# Mutating an antibody Fv against a bacterial-like globin

The target is a bacterial-like globin from Methanomicrobia: MAGTLYERLGGYSVIAAVVDGLMARIAEDKRLAKYFAGHGDNSKKRLRQMLVEMICQLTRGPCFYLGRDMSTVHKGLGINGSEWQVFITHLIGELDSFAVPDEEQKDLLKLLNSIKNDIVEAP

The starting binder is an antibody Fv: VH: QVQLVESGGGLVKPGGSLRLSCAASGFPLSDRRNNWVRQAPGKGLEWVGRIIYKGFNYTTDHAAPVKGRFAISRDDSENTLYLQMNSLKTEDTAVYYCTTETRRTPGYRQRFFGVWGQGTMVTVSS VL: DIQMTQSPSSLSASVGDRVTITCRAGQSAISLINWYQQKPGKAPKLLIYASSKLASGVPSRFSGSGSGTDFTLTISSLQREDFATYYCQQGFRGSSFGGGTKVEIK

The predicted pose of the binder on its target:
């Protein structure tokens, strides 16, 4: 199938559903839940929407991410490589629950890995 | 010849544990997504859980009724899938099938179960 | 979790009859569905995938159609070997099966 990665993933509705499930998975994982401590409902909704828009834009969908760059947003959080892998594993689980094919999953993971160094601050 | 064969079923008391095995022959499990599906006597089919292969971190997912009690694992060198069942309840009584997903076509979101084993019966009774 | 409502739960028909089984998904637009045949004492067998595509080795008398929330399996001319229970299935999230339709030959 030809098309953008956005289209191959299933468009906005699938990306939004994947993000919703991903956030639920990471909120229940103690290794990652600490980064969301103290966030109210509105803050979580903003994070959810910004993640949806970022992925939509990153995959060449019809979206514009209007948030701050990844290094600025994550500065000082101390996210390490092990925590990054936990996040990626949750994302794989959610993508797979929507039967996203292997190539589309790999392409998205490759794009996210290209910004990993802007997010991960610790070994 | 492509085949899946389940084993390890039997009679167990509530609260007990049981480990099911599913041996594949004629094809490698190592690049496949694998599922367990169960069927209570006289009832319909119910998905139990899934495990993805190594390239996707062996990520697992389970149906809500069994989450936290059942664990799916695999041994690619033995070409075998496992289902560890703990804290068994009478409602877990069923024939348990292992099944392998057909490989997905790029850009085409579909999940269907192309290869099935014959099933193994698990009875949870006092 | 997507609910799959399958009807009828059972039916009786004669060899040669056209048989139609329906399946309704609780959510539209994201469900493509599969159909399985299960004979007594046997494992399920894939008949139809992606709502309308015939699995390898399945006779052409079987066909599937539908989109959105409403899907059908049709057997154009029922044969004695088609006595079985039929299940629809959607493959998203944890996969959901319909309750089954038992087809009995008169």
């Amino acid at each position: 199938m030809a098309g953008t990665l956005y289209e191959r993933l299933g468009g906005y509705s699938v990306i939004a559903a994947v993000v919703d499930g991903l956030m639920a998975r990471i909120a229940e994982d103690k290794r990652l839940a600490k980064y969301f401590a103290g966030h109210g409902d509105n803050s979580k909704k903003r994070l959810r929407q910004m993640l949806v828009e970022m992925i939509c834009q990153l995959t060449r969908g019809p979206c514009f991410y209007l948030g701050r760059d990844m290094s600025t947003v994550h500065k000082g959080l101390g996210i390490n490589g092990s925590e990054w892998q936990v996040f990626i594993t949750h994302l794989i689980g959610e993508l797979d629950s929507f039967a996203v094919p292997d190539e589309e999953q790999k392409d998205l993971l490759k794009l996210l890995n290209s910004i990993k160094n802007d997010i991960v601050e610790a070994p | 010849q492509v085949q899946l064969v389940e084993s390890g079923g039997g009679l167990v008391k509530p609260g007990g544990s049981l480990r099911l095995s599913c041996a594949a022959s004629g094809f490698p499990l190592s690049d496949r997504r694998n599922n367990w599906v169960r069927q209570a006597p006289g009832k319909g089919l119910e998905w139990v859980g899934r495990i993805i292969y190594k390239g996707f971190n062996y990520t697992t997912d389970h149906a809500a009724p069994v989450k936290g009690r059942f664990a799916i694992s695999r041994d690619d060198s033995e070409n075998t899938l496992y289902l560890q069942m703990n804290s068994l309840k009478t409602e877990d009584t069923a024939v348990y099938y292992c099944t392998t997903e057909t490989r997905r076509t790029p850009g085409y979101r579909q999940r269907f179960f192309g290869v099935w084993g014959q099933g193994t019966m698990v009875t949870v009774s006092s | 979790d997507i609910q799959m409502t399958q009807s009828p739960s059972s039916l009786s028909a004669s060899v040669g009859d056209r048989v139609t089984i329906t399946c309704r998904a609780g959510q539209s637009a994201i469900s493509l569905i599969n159909w399985y045949q299960q004979k007594p004492g046997k494992a399920p067998k894939l008949l139809i995938y992606a709502s309308s595509k015939l699995a390898s080795g399945v006779p052409s008398r079987f066909s599937g159609s539908g989109s959105g929330t409403d899907f059908t399996l049709t057997i154009s001319s029922l044969q004695r070997e088609d006595f079985a229970t039929y299940y629809c299935q959607q493959g998203f999230r944890g996969s959901s099966f319909g309750g089954g339709t038992k087809v009995e030959i008169k």

The site centers on a helix running through Ile92, Asp96 and Phe98, the Ala99–Pro101 loop, and the acidic start of the next helix at Asp102. Binder residues carry H: or L: for the heavy or light chain, numbered sequentially along each, while target residues have no prefix. All structures and binding outcomes here are computed, and none is measured. Each variant is compared with the parent sequence, the best design up to that point.

## 1. H:Gly107 to His

H:Gly107 to His, in CDR-H3, is predicted to destabilize the complex. The glycine backbone hydrogen-bonds to Glu104, whereas histidine only grazes Pro101. Nearby H:Arg104 also loses its hold on Asp96, Ala99 and Val100, suggesting that a side chain here displaces the loop.

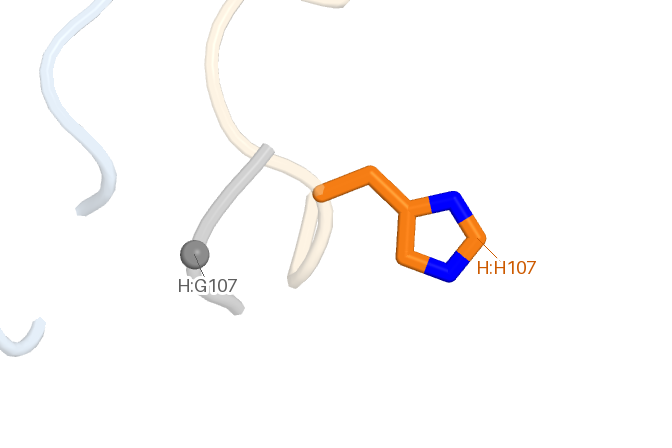
H:Gly107 to His, with the old residue gray and the new one orange; target residues, blue in these close-ups, are too distant to appear. Only one of the repeated predictions is pictured each time, with dashes for its possible hydrogen bonds; the text counts only contacts that most of the models share.

## 2. H:Tyr53 to His

With H:Tyr53 to His, in CDR-H2, predicted binding goes up. Either ring hydrogen-bonds to Asp102, and H:Arg111 now gains a bond to the Ser97 backbone. The smaller ring may let the binder settle more comfortably, though the local contacts do not establish why. This variant becomes the parent sequence.

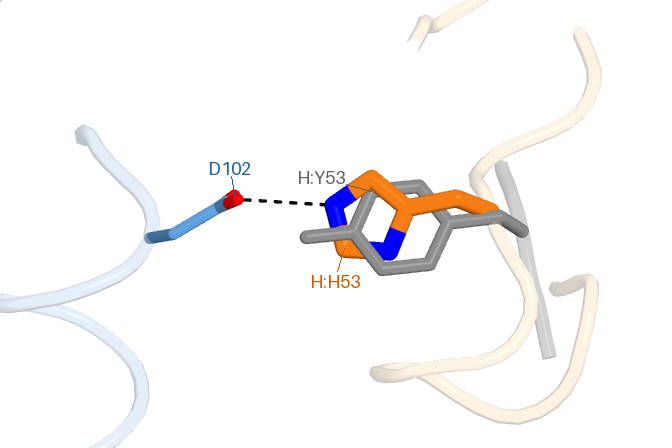
H:Tyr53 to His, beside Asp102.

## 3. H:Arg33 to Lys

H:Arg33 to Lys, in CDR-H1, seems to diminish predicted affinity sharply. Lysine keeps the salt bridges to Asp96 and Asp102 but loses arginine's packing against Asp96. H:Ile52 also comes away from that aspartate, and the like-charged H:Glu101 approaches it. Charge alone is apparently insufficient, and the broad, flat guanidinium group probably matters too.

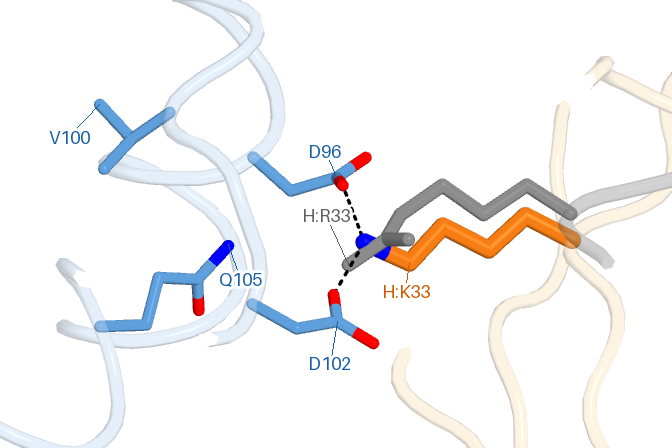
H:Arg33 to Lys, with Asp96, Val100, Asp102 and Gln105.

## 4. H:Arg33 to Asn

The H:Arg33 to Asn variant is computed to bind much worse. It yields no reliable bound arrangement, so its contacts cannot be read. A short, neutral amide presumably cannot replace arginine between Asp96 and Asp102.

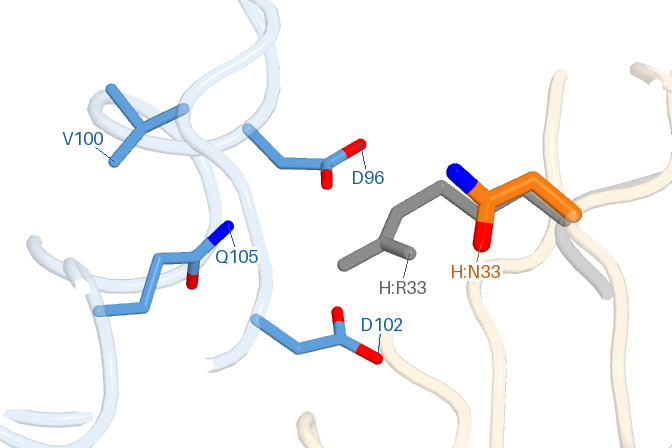
H:Arg33 to Asn, overlaid on the parent's pose near Asp96 and Asp102.

## 5. H:Arg50 to Gln

Given H:Arg50 to Gln in CDR-H2, the binder is expected to bind far more weakly. Arginine forms a salt bridge with Asp96, which glutamine hardly reaches. H:Thr59 also leaves Ile92, and H:Arg111 releases Ser97. Asp96 seems to need a long, positive partner here as well.

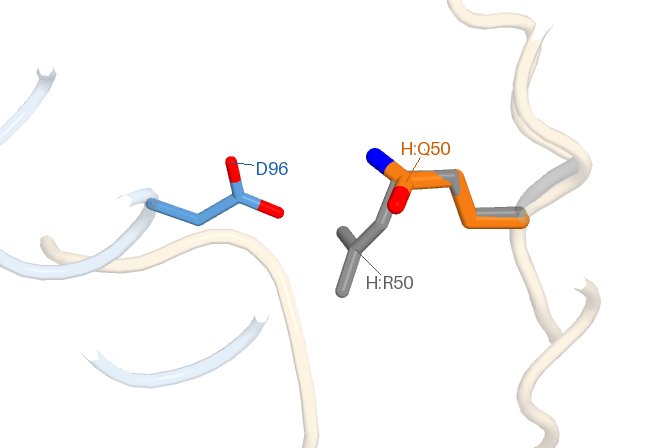
H:Arg50 to Gln, near Asp96.

## 6. H:Arg104 to Leu

According to the prediction, the H:Arg104 to Leu variant binds much worse than the parent sequence. This CDR-H3 arginine pairs with Asp96, lies against Ala99 and Pro101, and hydrogen-bonds to the Val100 backbone. Leucine, which could supply only the packing, makes no lasting contact. The H:Gly107 bond to Glu104 goes too, and H:Arg109 slides from Ala99 and Val100 to Pro101.

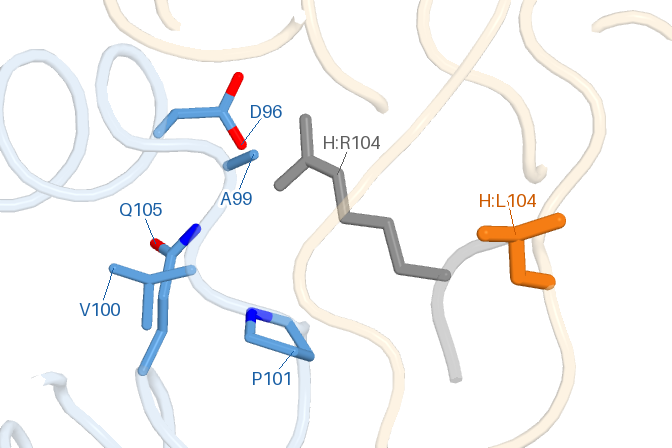
H:Arg104 to Leu, with Asp96, Ala99, Val100 and Pro101.

## 7. H:Phe56 to His

H:Phe56 to His, in CDR-H2, destabilizes the modelled complex. Phenylalanine rests against Ile92, Asp102, Gln105, Lys106 and Leu109. Histidine retains only the Ile92 packing and adds a hydrogen bond to Gln105. That bond, even with small gains in CDR-H3, apparently cannot repay the loss of a larger nonpolar ring.

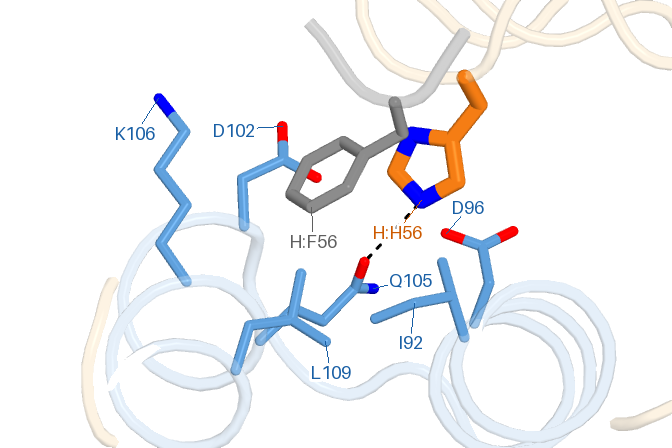
H:Phe56 to His, among Ile92, Asp102, Gln105, Lys106 and Leu109.

## 8. L:Phe92 to Ile

With L:Phe92 to Ile, in CDR-L3, predicted binding is essentially flat. Isoleucine gives up Ala99 but still packs against Phe98, so a hydrophobic side chain seems sufficient without a ring. The parent sequence keeps phenylalanine.

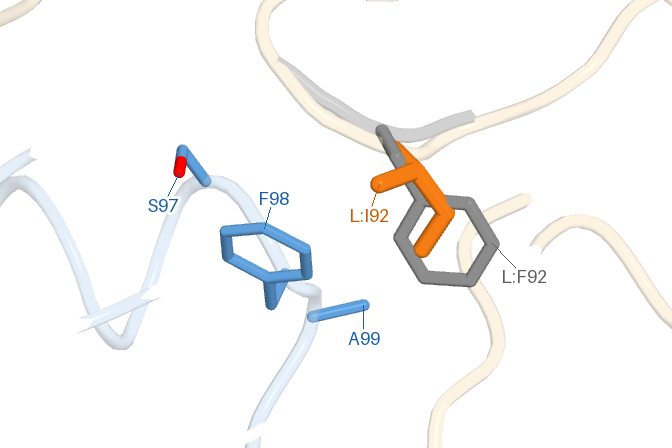
L:Phe92 to Ile, with Ser97, Phe98 and Ala99.

## 9. H:Arg104 to Pro

H:Arg104 to Pro appears to cut predicted affinity severely. Like leucine, proline keeps none of arginine's hold on Asp96 and the Ala99–Pro101 loop, and H:Gly107 again loses Glu104. Proline also constrains the backbone, but the shared pattern points to the missing arginine as the main cause.

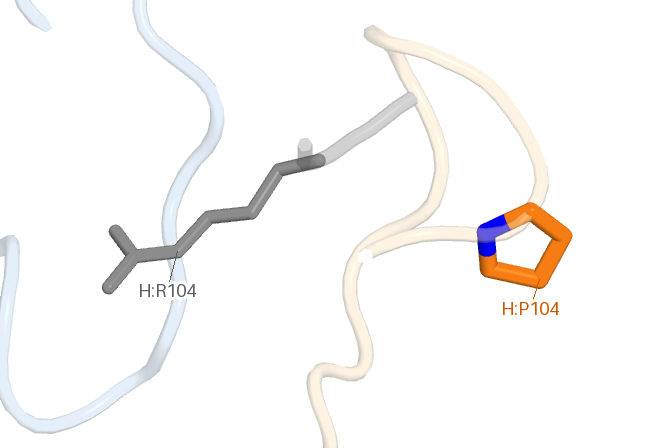
H:Arg104 to Pro, with no target residue near enough to draw.

## 10. H:Gly107 to Met

The H:Gly107 to Met variant is modelled as binding far worse. The backbone bond to Glu104 disappears, and methionine finds no stable partner. H:Arg109 shifts toward Leu9 and Pro101, while L:Phe92 loses Ala99. Taken with histidine, this suggests that the loop needs glycine's small size or its backbone freedom.

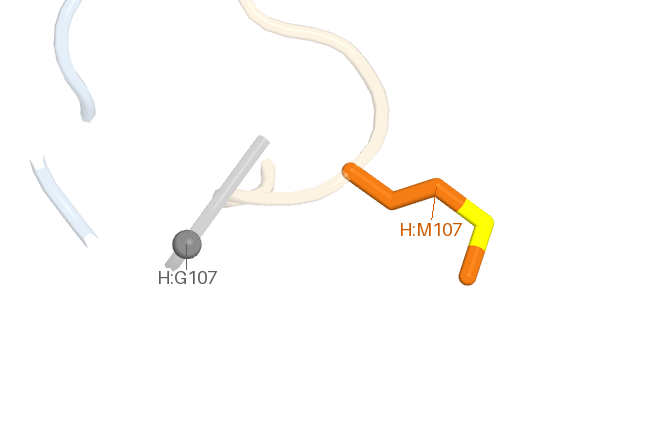
H:Gly107 to Met, with no target residue within drawing range.

## 11. L:Arg93 to Lys

Given L:Arg93 to Lys in CDR-L3, the binder is expected to bind about as well. Both residues make a backbone-to-backbone hydrogen bond with Ser97 and pack against Phe98. Lysine adds a salt bridge to Glu94, seen with arginine in the starting design but absent from the current parent, with no evident benefit. Arginine stays.

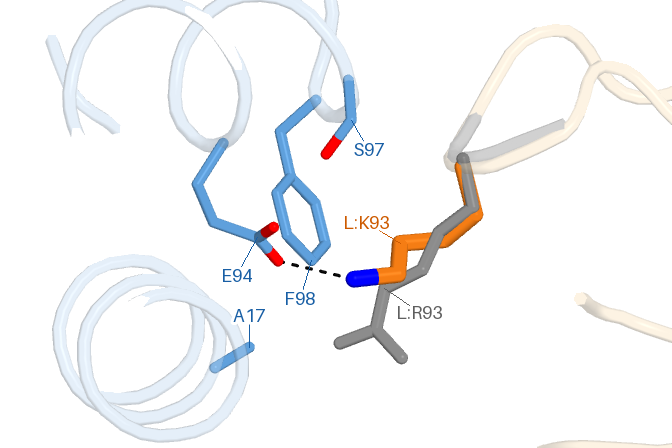
L:Arg93 to Lys, with Ala17, Glu94, Ser97 and Phe98.

## 12. L:Arg93 to Tyr

In the prediction, the L:Arg93 to Tyr variant binds far worse than the parent sequence. The Ser97 and Phe98 contacts survive, so they do not explain the drop. Farther away, H:Arg104 loses Asp96, Ala99 and Val100, despite gains by H:Arg50 and H:Arg111. A rigid, neutral ring may shift the binder in a way that flexible, positive arginine and lysine do not.

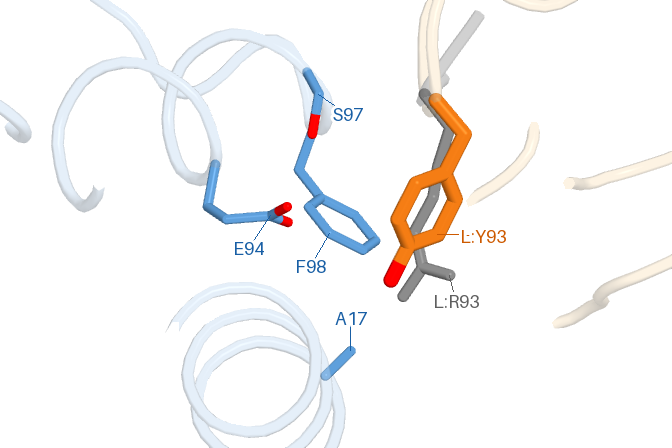
L:Arg93 to Tyr, with Ala17, Glu94, Ser97 and Phe98.

## 13. H:Pro106 to Gly

H:Pro106 to Gly, in CDR-H3, is computed to destabilize the complex greatly. Proline only brushes Pro101, Glu103 and Glu104, and glycine makes no persistent contact. Yet H:Arg104 lets go of Val100 and Pro101, and H:Gly107 of Glu104. The proline probably stiffens the loop so that its neighbors can engage.

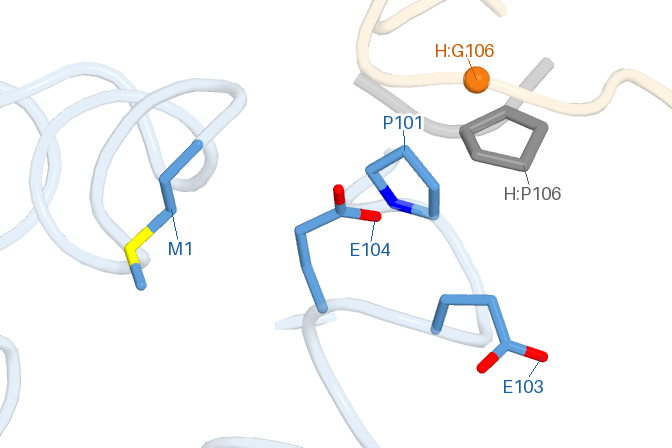
H:Pro106 to Gly, near Pro101, Glu103 and Glu104.

## 14. L:Phe92 to Tyr

With L:Phe92 to Tyr, predicted binding stays about level. Tyrosine packs against Phe98 and Ala99 as phenylalanine does, and its hydroxyl finds no new target partner. Any of the bulky side chains tried here seems able to cover Phe98. The mutation is not carried forward.

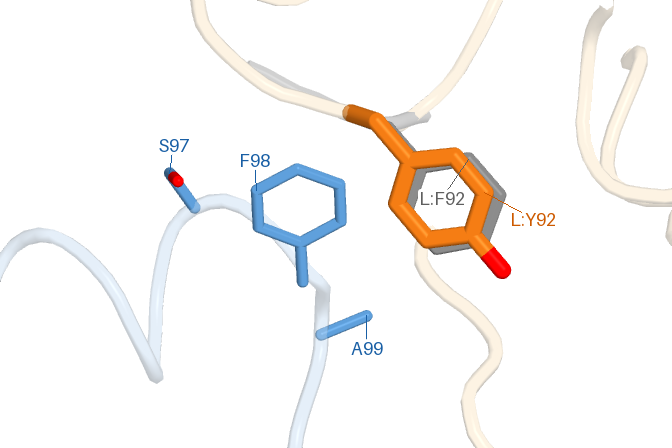
L:Phe92 to Tyr, with Ser97, Phe98 and Ala99.

## 15. H:Thr59 to Asn

H:Thr59 to Asn, in CDR-H2, seems to enhance predicted affinity. Asparagine preserves threonine's packing against Ile92, and its longer reach plausibly allows the new hydrogen bond to the Thr89 backbone. At Asp96, H:Arg50 gains packing and H:Arg104 a backbone bond, which may help offset H:Arg111 losing its bonds to Asp96 and Ser97. The mutation is kept.

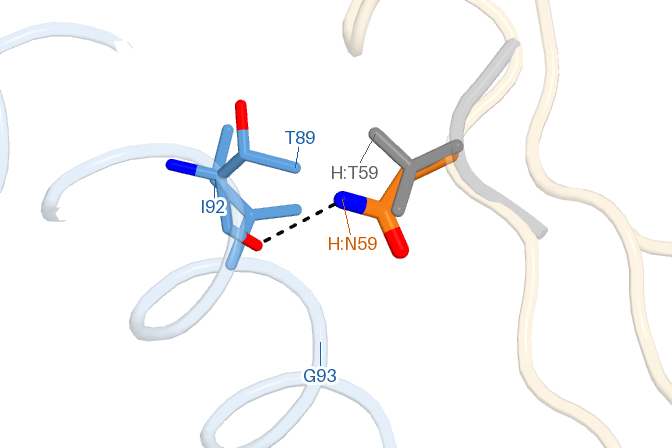
H:Thr59 to Asn, with Thr89, Ile92 and Gly93.

## The resulting design

The best design combines H:Tyr53 to His with H:Thr59 to Asn. It is predicted to bind far better than the starting Fv, with a confidently modelled interface.

Its sequence is: VH: QVQLVESGGGLVKPGGSLRLSCAASGFPLSDRRNNWVRQAPGKGLEWVGRIIHKGFNYNTDHAAPVKGRFAISRDDSENTLYLQMNSLKTEDTAVYYCTTETRRTPGYRQRFFGVWGQGTMVTVSS VL: DIQMTQSPSSLSASVGDRVTITCRAGQSAISLINWYQQKPGKAPKLLIYASSKLASGVPSRFSGSGSGTDFTLTISSLQREDFATYYCQQGFRGSSFGGGTKVEIK

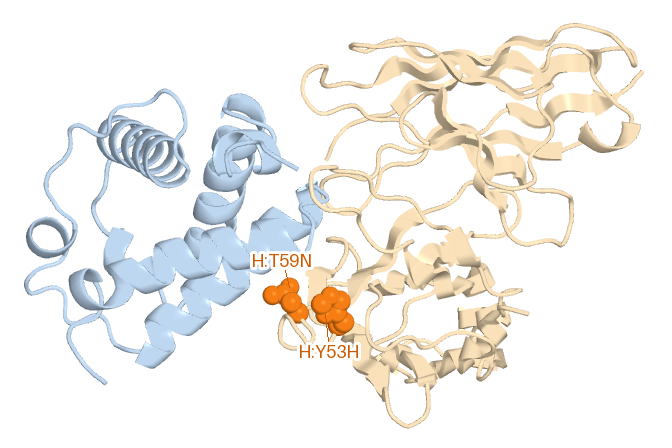
The final complex, with the target pale blue, the binder pale orange and the mutated side chains as orange spheres.

## What this target wants

The predictions favor arginines around Asp96, at H:33, H:50 and H:104, with H:33 also reaching Asp102. Neutral replacements are costly at each, and at H:33 so is lysine. They also favor H:Pro106 and H:Gly107, which seem to shape CDR-H3 against the Ala99–Glu104 stretch, so loosening the former or enlarging the latter is best avoided.

In CDR-H2, the preferred residues are a nonpolar ring at H:56 against Ile92 and Leu109, histidine at H:53 facing Asp102, and asparagine at H:59 reaching the Thr89 backbone. Around Phe98 there is more latitude: L:92 accepts phenylalanine, isoleucine or tyrosine, while L:93 accepts arginine or lysine but is predicted to fare much worse with tyrosine.